Redesigning an Antibody Fv Interface on a 4Fe-4S Ferredoxin

Target, 4Fe-4S ferredoxin from Bacillota: MVGHSELKDRSEATTSTADQDQRFSVERWATARGSWTLFPELCKGCGLCIERCPVDVIKWSPELGAYGTNRVTVKAEGCITCKICAYYCPDAAISVTVR
Starting antibody Fv, VH then VL: VH: DVQLQESGPSLVKPSQTLSLTCSVTGDDESSLMWSWIRKFPGNRLEYMGYVIYNGKTRYNPSLKSRISITRDTSKNQYYLDLNSVTTEDTATYYCANGLGDYWGQGTLVTVSA VL: DIVLTQSPATLSVTPGNSVSLSCRASQSVMELLHWYQQKSHESPRLLIKYADELDSGIPSRFSGSGSGTDFTLSINSVETEDFGMYFCQQFFDLPMTFGGGTKLEIK

Backbone model:
């Protein structure tokens, strides 16, 4: 039967880099106070965000990243939208927005 | 809105356990992290620790095994127990939500013989 | 533990003048630093989030700046309601720590 989805909205974001536009997948979860967004193609699976999350809601995803590397996911209903993970990510793979 | 209120004794004798309650009212949908913070005479603030929605805790190492923070989701309350207090534990104790979004009004606890 | 050093310890100012309060961290905390105001007989109130974002309802005369180890809280045209204690707090690493505070008082 129908499974539960943790994602409310999936879309592509367009960015411009040096010589050409790039498209990145965007996975966005609604949190109590805003949103938690991942760019899976940027996540290199370093695990810093998991280690530093004060509420322990960031986990390894069962899905791999764009090039077969590990990637993270979030239990958004537990997220306090503190932005710590976004500041710790060396690859800018996480964006946290407060509504 | 979320409101927090500390309650408990204002006077505790040395070597006893200080026990405080934080009662949470209002919209608690976003209340996922519950903290205790204390302010000593002389305005020094100390972050004591927190409990999160799944019961896990993180404590300031300075308090080691003396501290316990627990919660009762059915009563929408969380608790501080601080064992073996001394006069150096005299402080105003605050409960707080999140990373300091909401604070209780604080309760002064004096440790004296 | 990350130590936050606030200076000056006390700052006397005539209402209408502007002031800056300093918070220095013993190591980089990036932008993961909050500022709080605490008036006499009140609980702390969040003023500035993430070094430079005003919390909801905070007057625009307050502003924050800085990153890494050096942070500043500025108050343009101090009003009588602004007197009290100001604390910085880092949440970059555990245990979370507070600065020693700056007392803002009337000159």
């Amino acid at each position: 039967m129908v499974g539960h989805s943790e994602l409310k909205d999936r879309s592509e974001a367009t960015t411009s880099t040096a010589d050409q536009d790039q498209r990145f997948s965007v996975e966005r979860w609604a949190t109590a106070r805003g949103s938690w967004t991942l760019f899976p193609e940027l996540c290199k699976g370093c695990g810093l965000c998991i280690e530093r999350c004060p509420v322990d809601v960031i986990k390894w995803s069962p899905e791999l990243g764009a090039y077969g590397t590990n990637r993270v996911t979030v239990k958004a209903e537990g997220c306090i939208t503190c932005k710590i993970c976004a500041y710790y990510c060396p690859d800018a793979a996480i964006s946290v927005t407060v509504r | 809105d979320v409101q927090l209120q500390e309650s408990g004794p204002s006077l505790v004798k040395p070597s006893q356990t200080l026990s405080l309650t934080c009662s949470v009212t209002g919209d608690d949908e976003s209340s996922l992290m519950w903290s205790w913070i204390r302010k000593f005479p002389g305005n020094r603030l100390e972050y004591m620790g927190y409990v999160i929605y799944n019961g896990k805790t993180r404590y300031n190492p300075s308090l080691k095994s003396r501290i316990s923070i627990t919660r009762d989701t059915s009563k929408n309350q969380y608790y501080l127990d601080l064992n073996s207090v001394t006069t150096e534990d005299t402080a105003t104790y605050y409960c707080a939500n999140g990373l300091g979004d909401y604070w209780g009004q604080g309760t002064l606890v004096t440790v004296s013989a | 533990d990350i130590v936050l050093t606030q200076s000056p310890a006390t700052l006397s100012v005539t209402p209408g003048n502007s002031v800056s309060l300093s918070c220095r961290a013993s190591q980089s905390v990036m932008e993961l630093l909050h500022w709080y105001q605490q008036k006499s007989h009140e609980s702390p109130r969040l003023l500035i989030k993430y070094a430079d974002e005003l919390d909801s309802g905070i007057p625009s005369r307050f502003s924050g700046s800085g990153s890494g180890t050096d942070f500043t809280l500025s108050i343009n045209s101090v009003e009588t309601e602004d007197f009290g204690m100001y604390f910085c707090q880092q949440f970059f690493d555990l245990p979370m720590t507070f600065g020693g505070g700056t007392k803002l008082e009337i000159k």

The target belongs to a family of small electron-carrying proteins that hold iron-sulfur clusters on cysteines. Both the structures and the outcomes described here were computed by a structure prediction model, not measured, and may not reflect real binding. Antibody residues carry the prefix H: or L: and are numbered sequentially along each chain; residues without a prefix belong to the target.

The modelled site combined several surfaces. The heavy chain covered the loop at Pro54, Val55 and Asp56, where H:Tyr50 hydrogen-bonded to the backbone of Pro54 and H:Lys56 paired with Asp56. H:Leu99 lay against Ile80 and Cys82, and H:Asp101 formed a salt bridge with Arg33. The light chain covered Lys83 and the neighboring helix, with L:Leu32 against Ile84 and Tyr87, and L:Phe92 against Tyr88. The site was therefore largely greasy and aromatic, with a few charged points. Each variant below carried its mutations on the parent sequence, meaning the best design up to that point.

1. The first variant carried L:E31D, in CDR-L1. L:Glu31 hydrogen-bonded to Tyr87 and rested against its ring, while nearby L:Glu53 held Lys83 in a salt bridge. The variant was superior by the score and became the parent sequence. L:Asp31 kept its contacts with Tyr87 and took over the salt bridge to Lys83, as L:Glu53 let go. The shorter acid probably suited this spot because one residue could serve both partners.

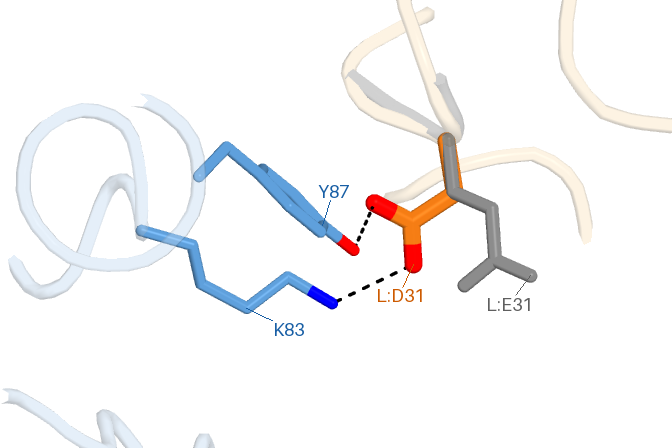
L:E31D near Lys83 and Tyr87, with the old side chain in gray, the new one in orange and target residues in blue. Throughout, dashed lines are the polar contacts of just the one model drawn; some don't hold up in repeat predictions, and the text doesn't count them.

2. Next came L:F92L, in CDR-L3. L:Phe92 packed its ring against Tyr88. The variant was inferior by the score, and the parent sequence stayed. L:Leu92 still touched Tyr88, and its backbone gained a hydrogen bond to Arg52. That did not make up the difference, perhaps because leucine has no aromatic ring to set against the tyrosine.

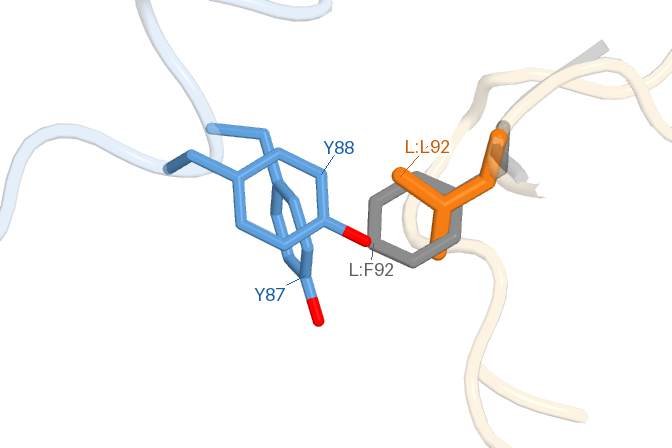
L:F92L near Tyr87 and Tyr88.

3. The third variant carried H:L32D, in CDR-H1, which placed an acid where a greasy side chain had lain against Gly78. By the score it was superior, and it replaced the parent sequence. H:Asp32 still touched Gly78, while neighboring H:Met33 added contacts with Pro54 and Ile80. Those added contacts may have contributed, but H:Asp32 made no new contact that would explain the gain directly.

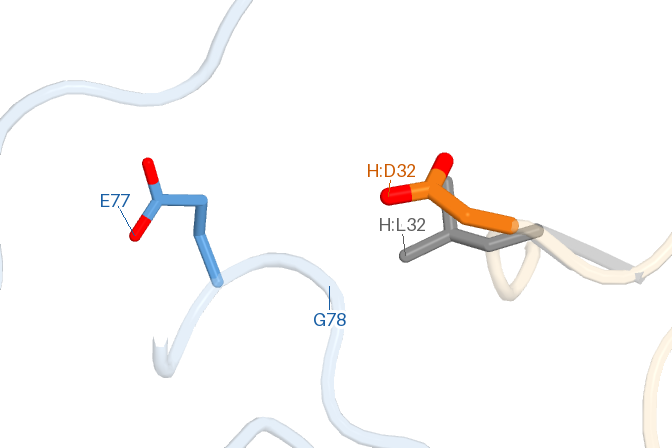
H:L32D near Glu77 and Gly78.

4. L:F92L was then tested again, now alongside L:Asp31 and H:Asp32. L:Phe92 still packed against Tyr88. The result was again inferior by the score, so the parent sequence was kept. L:Leu92 touched Tyr88 but made no backbone hydrogen bond this time. The repeat fits the earlier inference that an aromatic ring is preferred beside this tyrosine.

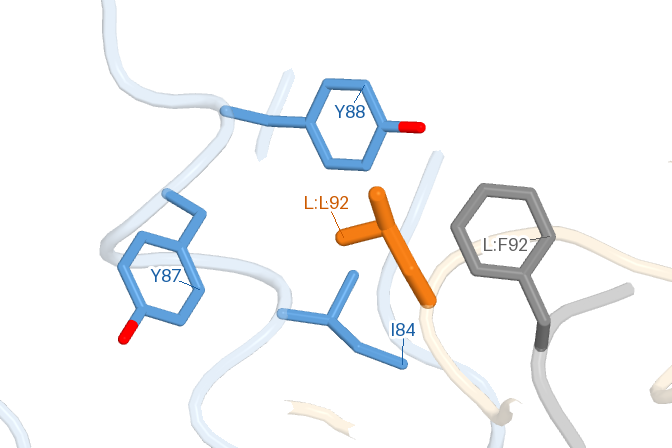
L:F92L in the later parent sequence, near Ile84, Tyr87 and Tyr88.

5. L:L32P altered the center of CDR-L1, where L:Leu32 packed against Lys83, Ile84 and Tyr87 together. The variant was far inferior by the score and was set aside. L:Pro32 reached only Tyr87, although L:Phe92 picked up a contact with the same residue. Proline is smaller and more rigid than leucine, which probably left this pocket poorly filled.

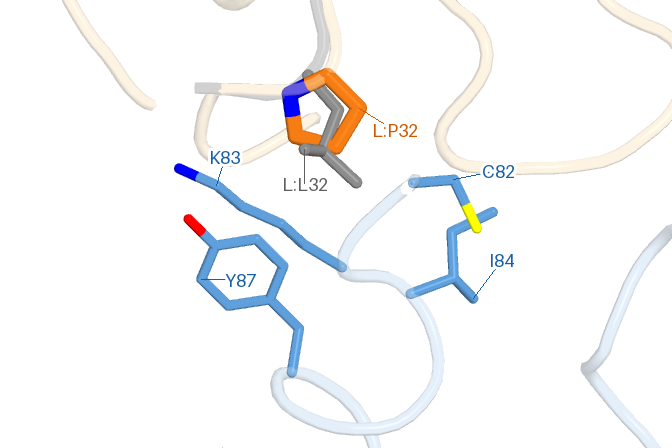
L:L32P near Cys82, Lys83, Ile84 and Tyr87.

6. This variant combined H:L99F, H:D101N, L:F91N and L:D93A. In the parent sequence, H:Leu99 packed on Ile80 and Cys82, H:Asp101 bridged to Arg33, L:Phe91 lay on Cys82, and L:Asp93 bridged to Arg52. The combination was far inferior by the score, and the parent sequence was retained. H:Phe99 shifted onto Pro54 and Ile80, H:Asn101 lost Arg33, and L:Asn91 and L:Ala93 made only fleeting contacts. H:Lys56 also lost its bridge to Asp56. Losing charge pairs and greasy contact together probably hurt, but the shares cannot be separated.

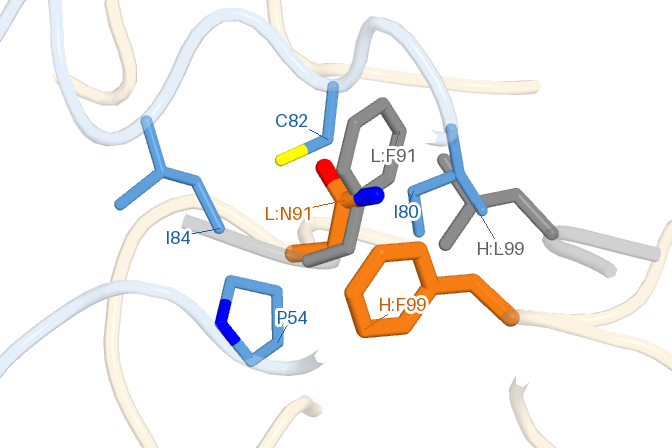
H:L99F and L:F91N near Pro54, Ile80, Cys82 and Ile84.

7. L:L32R put a long, positively charged side chain in place of L:Leu32, which touched Lys83, Ile84 and Tyr87. By the score the variant was far inferior, and it was not carried forward. The model could not place L:Arg32 reliably, so its contacts cannot be read. Positive charge next to Lys83 would be expected to repel.

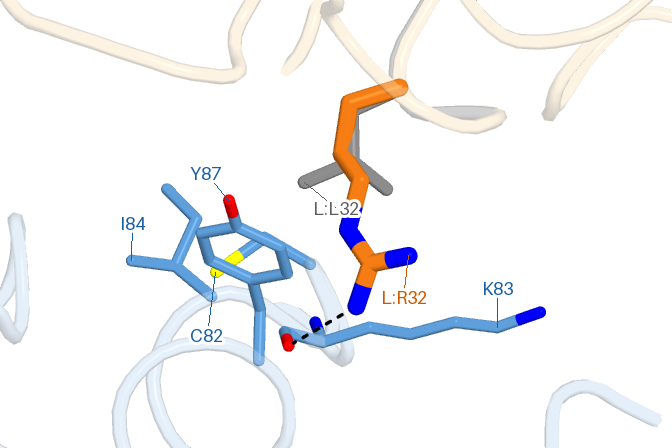
L:L32R near Cys82, Lys83, Ile84 and Tyr87.

8. H:L99G removed the side chain that H:Leu99 laid against Ile80 and Cys82. The variant scored far inferior to the parent sequence, which remained in place. H:Gly99 had no lasting contact with the target, and contacts from H:Met33, H:Ile52 and H:Asn54 to the Pro54 and Asp56 loop were lost as well. A new hydrogen bond from H:Arg58 to the backbone of Cys53 did not compensate. Glycine most likely left a greasy contact empty.

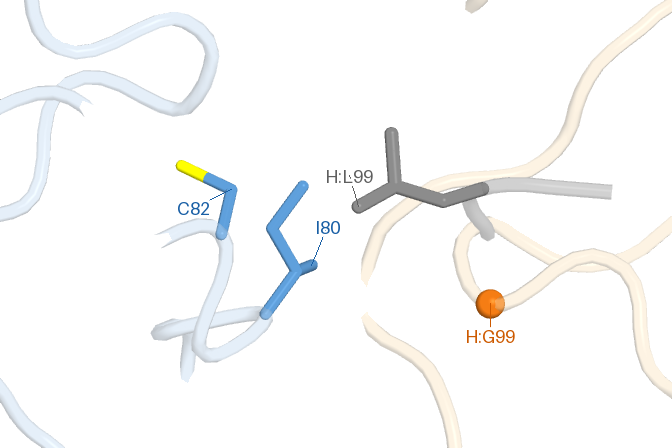
H:L99G near Ile80 and Cys82.

9. Four mutations were combined here: H:K56R, H:L99K, L:L32A and L:Y50D. H:Lys56 bridged to Asp56, though close to the like-charged Lys59; H:Leu99 packed on Ile80 and Cys82; L:Leu32 covered Lys83, Ile84 and Tyr87; and L:Tyr50 hydrogen-bonded to the backbone of Thr81 while packing on Cys82, Lys83 and Val98. The variant was far inferior by the score, leaving the parent sequence unchanged. None of the four new side chains had a dependable position. Loss of greasy surface is a plausible cause, but no single mutation can be blamed.

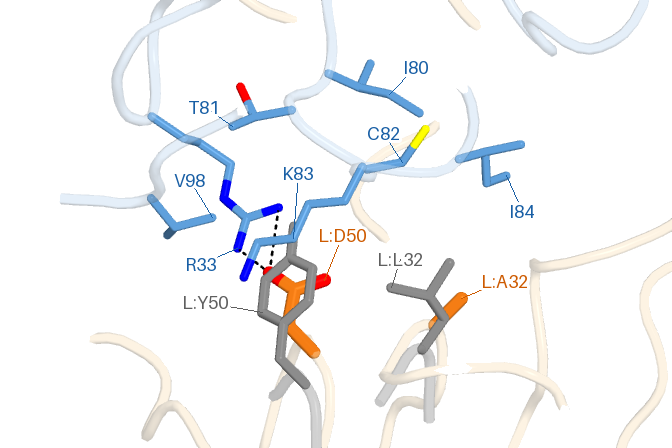
L:Y50D and L:L32A near Thr81, Cys82, Lys83, Ile84 and Val98.

10. L:L32F offered a larger greasy side chain in place of L:Leu32, again at Lys83, Ile84 and Tyr87. It proved far inferior by the score, and the parent sequence stood. L:Phe32 could not be placed with confidence. The ring may simply have been too bulky for the space that leucine filled.

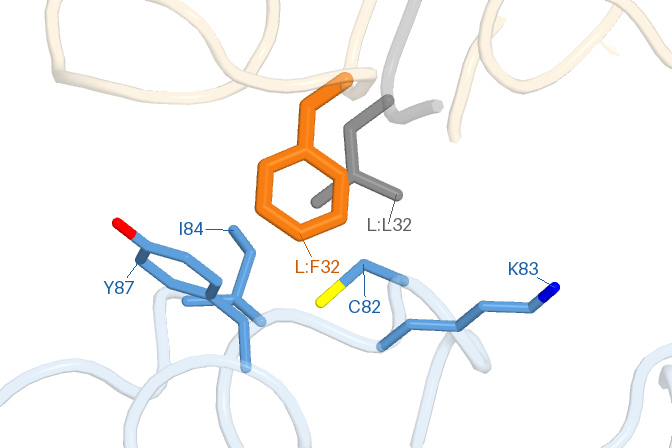
L:L32F near Cys82, Lys83, Ile84 and Tyr87.

11. H:E29P changed a CDR-H1 residue whose backbone, not its side chain, hydrogen-bonded to Arg33. The score was about level with that of the parent sequence, which was kept. H:Pro29 made no lasting contact, but H:Asp32 now formed a salt bridge with Arg33. That new charge pair may have offset the lost hydrogen bond.

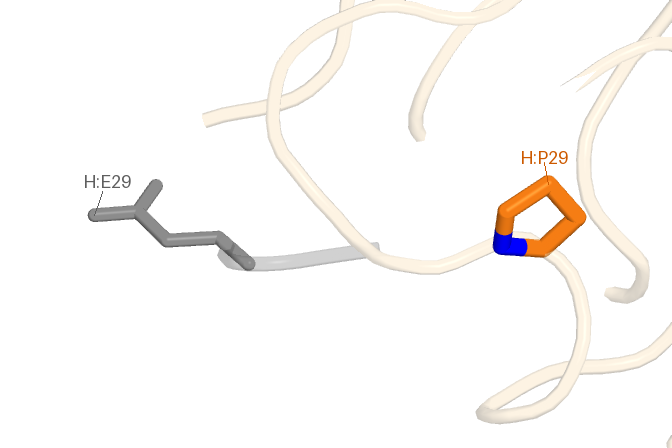
H:E29P in CDR-H1, with no target residue close enough to be drawn.

12. L:F92Y kept the ring that L:Phe92 packed against Tyr88 and added a hydroxyl. By the score there was little to choose between the variant and the parent sequence, and the parent was kept. L:Tyr92 stayed against Tyr88, and its backbone formed a hydrogen bond to that residue. Keeping the aromatic ring probably explains why this change was tolerated.

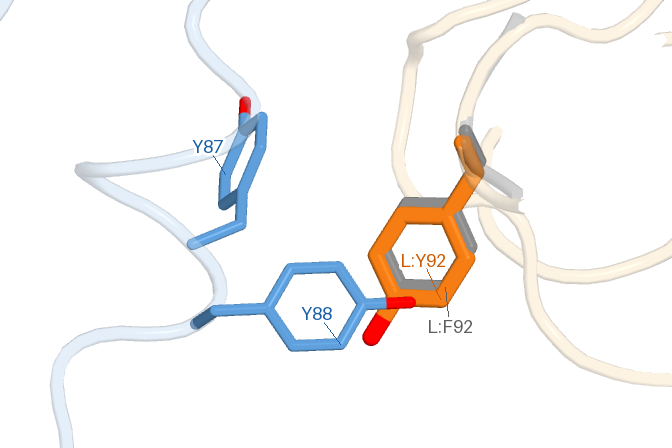
L:F92Y near Tyr87 and Tyr88.

13. L:M30R replaced a flexible greasy residue in CDR-L1 that lay against Tyr87. The score was again about even, so the parent sequence did not change. L:Arg30 also rested on Tyr87. A long side chain of either kind could apparently cover this ring.

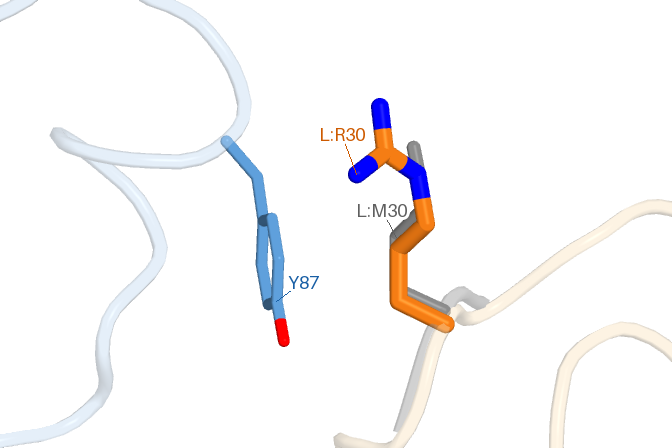
L:M30R near Tyr87.

14. L:F91Y added a hydroxyl to the ring that packed on Cys82. This variant was inferior by the score and was dropped. L:Tyr91 kept Cys82 and even gained Ile84, so the contacts do not explain the loss. The added polar group may have been unwelcome in greasy surroundings.

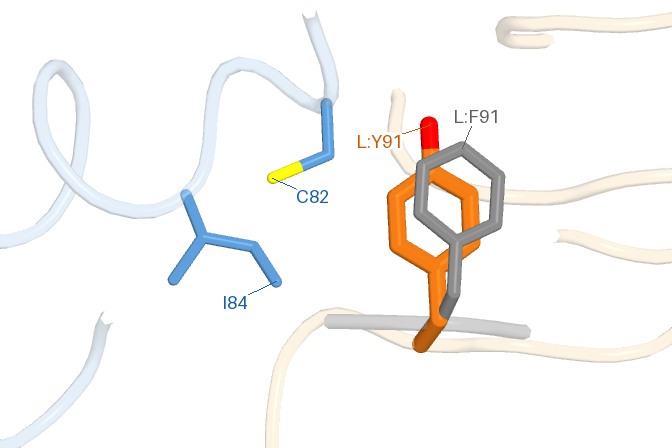
L:F91Y near Cys82 and Ile84.

15. H:Y50T shortened the CDR-H2 residue that packed on Pro54 and hydrogen-bonded to its backbone. The variant was inferior by the score, and the parent sequence held. H:Thr50 made no lasting contact. Ile80 lost H:Met33, and Cys82 lost both H:Leu99 and L:Phe91, despite new hydrogen bonds elsewhere. Threonine was probably too small to replace the tyrosine's contact.

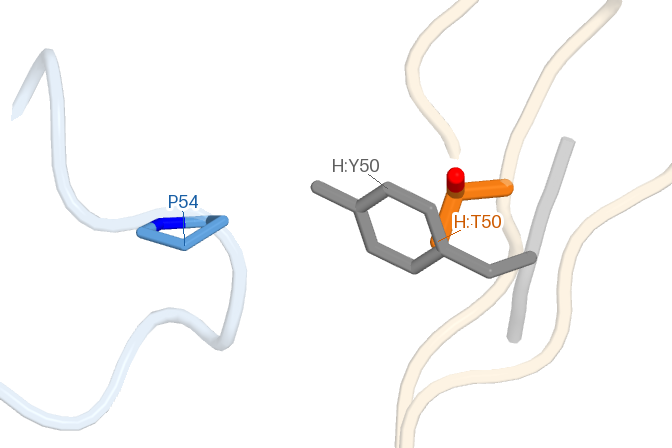
H:Y50T near Pro54.

16. This variant joined H:Y53N, H:R58Y, L:M30F and L:L94F. H:Tyr53 hydrogen-bonded to the backbone of Asp56 and packed on Val57 and Lys75, H:Arg58 only grazed Cys53, L:Met30 lay on Tyr87, and L:Leu94 had no lasting contact. The combination was superior by the score and became the new parent sequence. L:Phe30 stayed on Tyr87, L:Phe94 reached Pro54, and H:Ser31 met Ile80. H:Asn53 and H:Tyr58 held nothing steadily, and the L:Asp93 bridge to Arg52 disappeared. The added aromatic contact may have helped, but the gain belongs to the group.

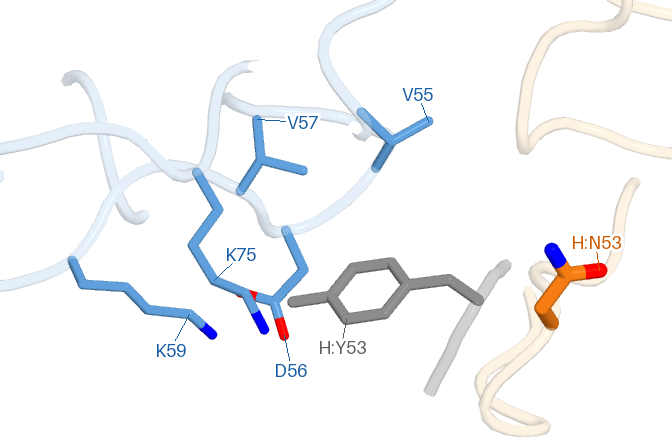
H:Y53N near Val55, Asp56, Val57, Lys59 and Lys75.

17. H:Y50A cut H:Tyr50 back to a methyl group, again at Pro54. The variant was far inferior by the score, and the parent sequence remained. H:Ala50 had no lasting contact, and Ile80 lost both H:Ser31 and H:Met33. H:Tyr58 moved onto Pro54 and hydrogen-bonded to the backbone of Cys53, without rescuing the score. Alanine, like threonine, probably lacked the size this position needed.

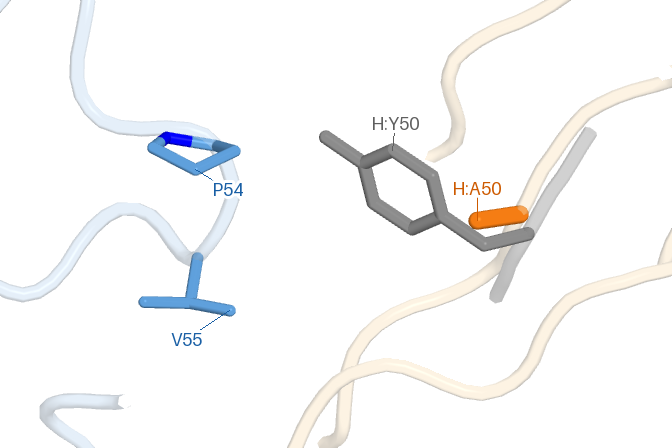
H:Y50A near Pro54 and Val55.

18. L:D93K reversed the charge of a CDR-L3 residue that by now only brushed Tyr88. It scored about the same as the parent sequence, which was kept. L:Lys93 touched Tyr88 just as lightly, while H:Ser31 lost Ile80 and L:Phe94 lost Pro54. With no salt bridge left at L:Asp93, the charge probably mattered little.

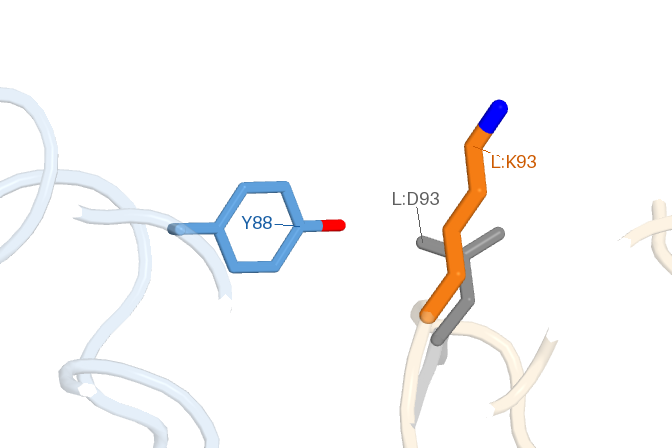
L:D93K near Tyr88.

The best design was therefore the variant from paragraph 16, which also carried L:E31D and H:L32D. It was far superior to the starting antibody by the score, and its interface was predicted with confidence.

Final antibody Fv, VH then VL: VH: DVQLQESGPSLVKPSQTLSLTCSVTGDDESSDMWSWIRKFPGNRLEYMGYVINNGKTYYNPSLKSRISITRDTSKNQYYLDLNSVTTEDTATYYCANGLGDYWGQGTLVTVSA VL: DIVLTQSPATLSVTPGNSVSLSCRASQSVFDLLHWYQQKSHESPRLLIKYADELDSGIPSRFSGSGSGTDFTLSINSVETEDFGMYFCQQFFDFPMTFGGGTKLEIK

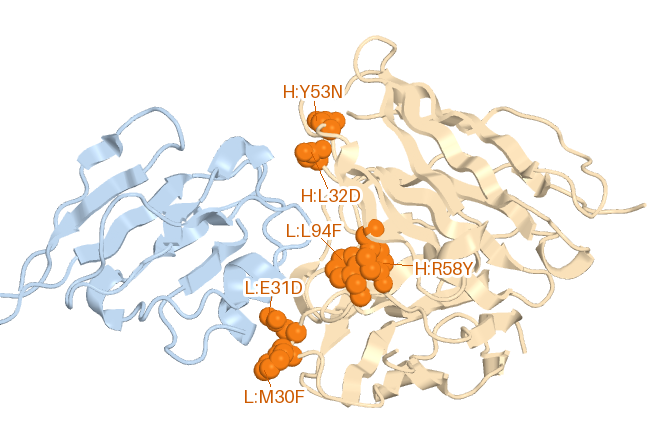
The whole final complex, with the target in pale blue, the antibody in pale orange and the side chains that differ from the start as orange spheres.

What this target wants from a binder

The predictions favored a greasy center with precise shape. L:32 called for leucine, against Lys83, Ile84 and Tyr87; proline, arginine and phenylalanine each fared far worse. H:99 needed a greasy side chain against Ile80 and Cys82. Glycine failed there on its own, whereas phenylalanine and lysine were seen only in losing combinations.

Aromatic residues framed that center. H:50 favored tyrosine at Pro54 over threonine or alanine. L:92 needed a ring beside Tyr88, either phenylalanine or tyrosine, while L:91 favored phenylalanine over tyrosine near Cys82. L:30 was more permissive: methionine and arginine were about equal, and phenylalanine appeared only in a winning group. L:Phe94 at Pro54 was promising but unproven by itself.

Charge paid off in specific places. The predictions favored aspartate at L:31, facing Lys83 and Tyr87, and at H:32, though the reason there is less clear. H:Asp101 opposite Arg33 is worth keeping, with the caution that its loss was tested only in a group. H:29 and L:93 tolerated change. Above all, the predictions advised against shrinking H:50 or H:99, altering L:32, or replacing the ring at L:92 with leucine.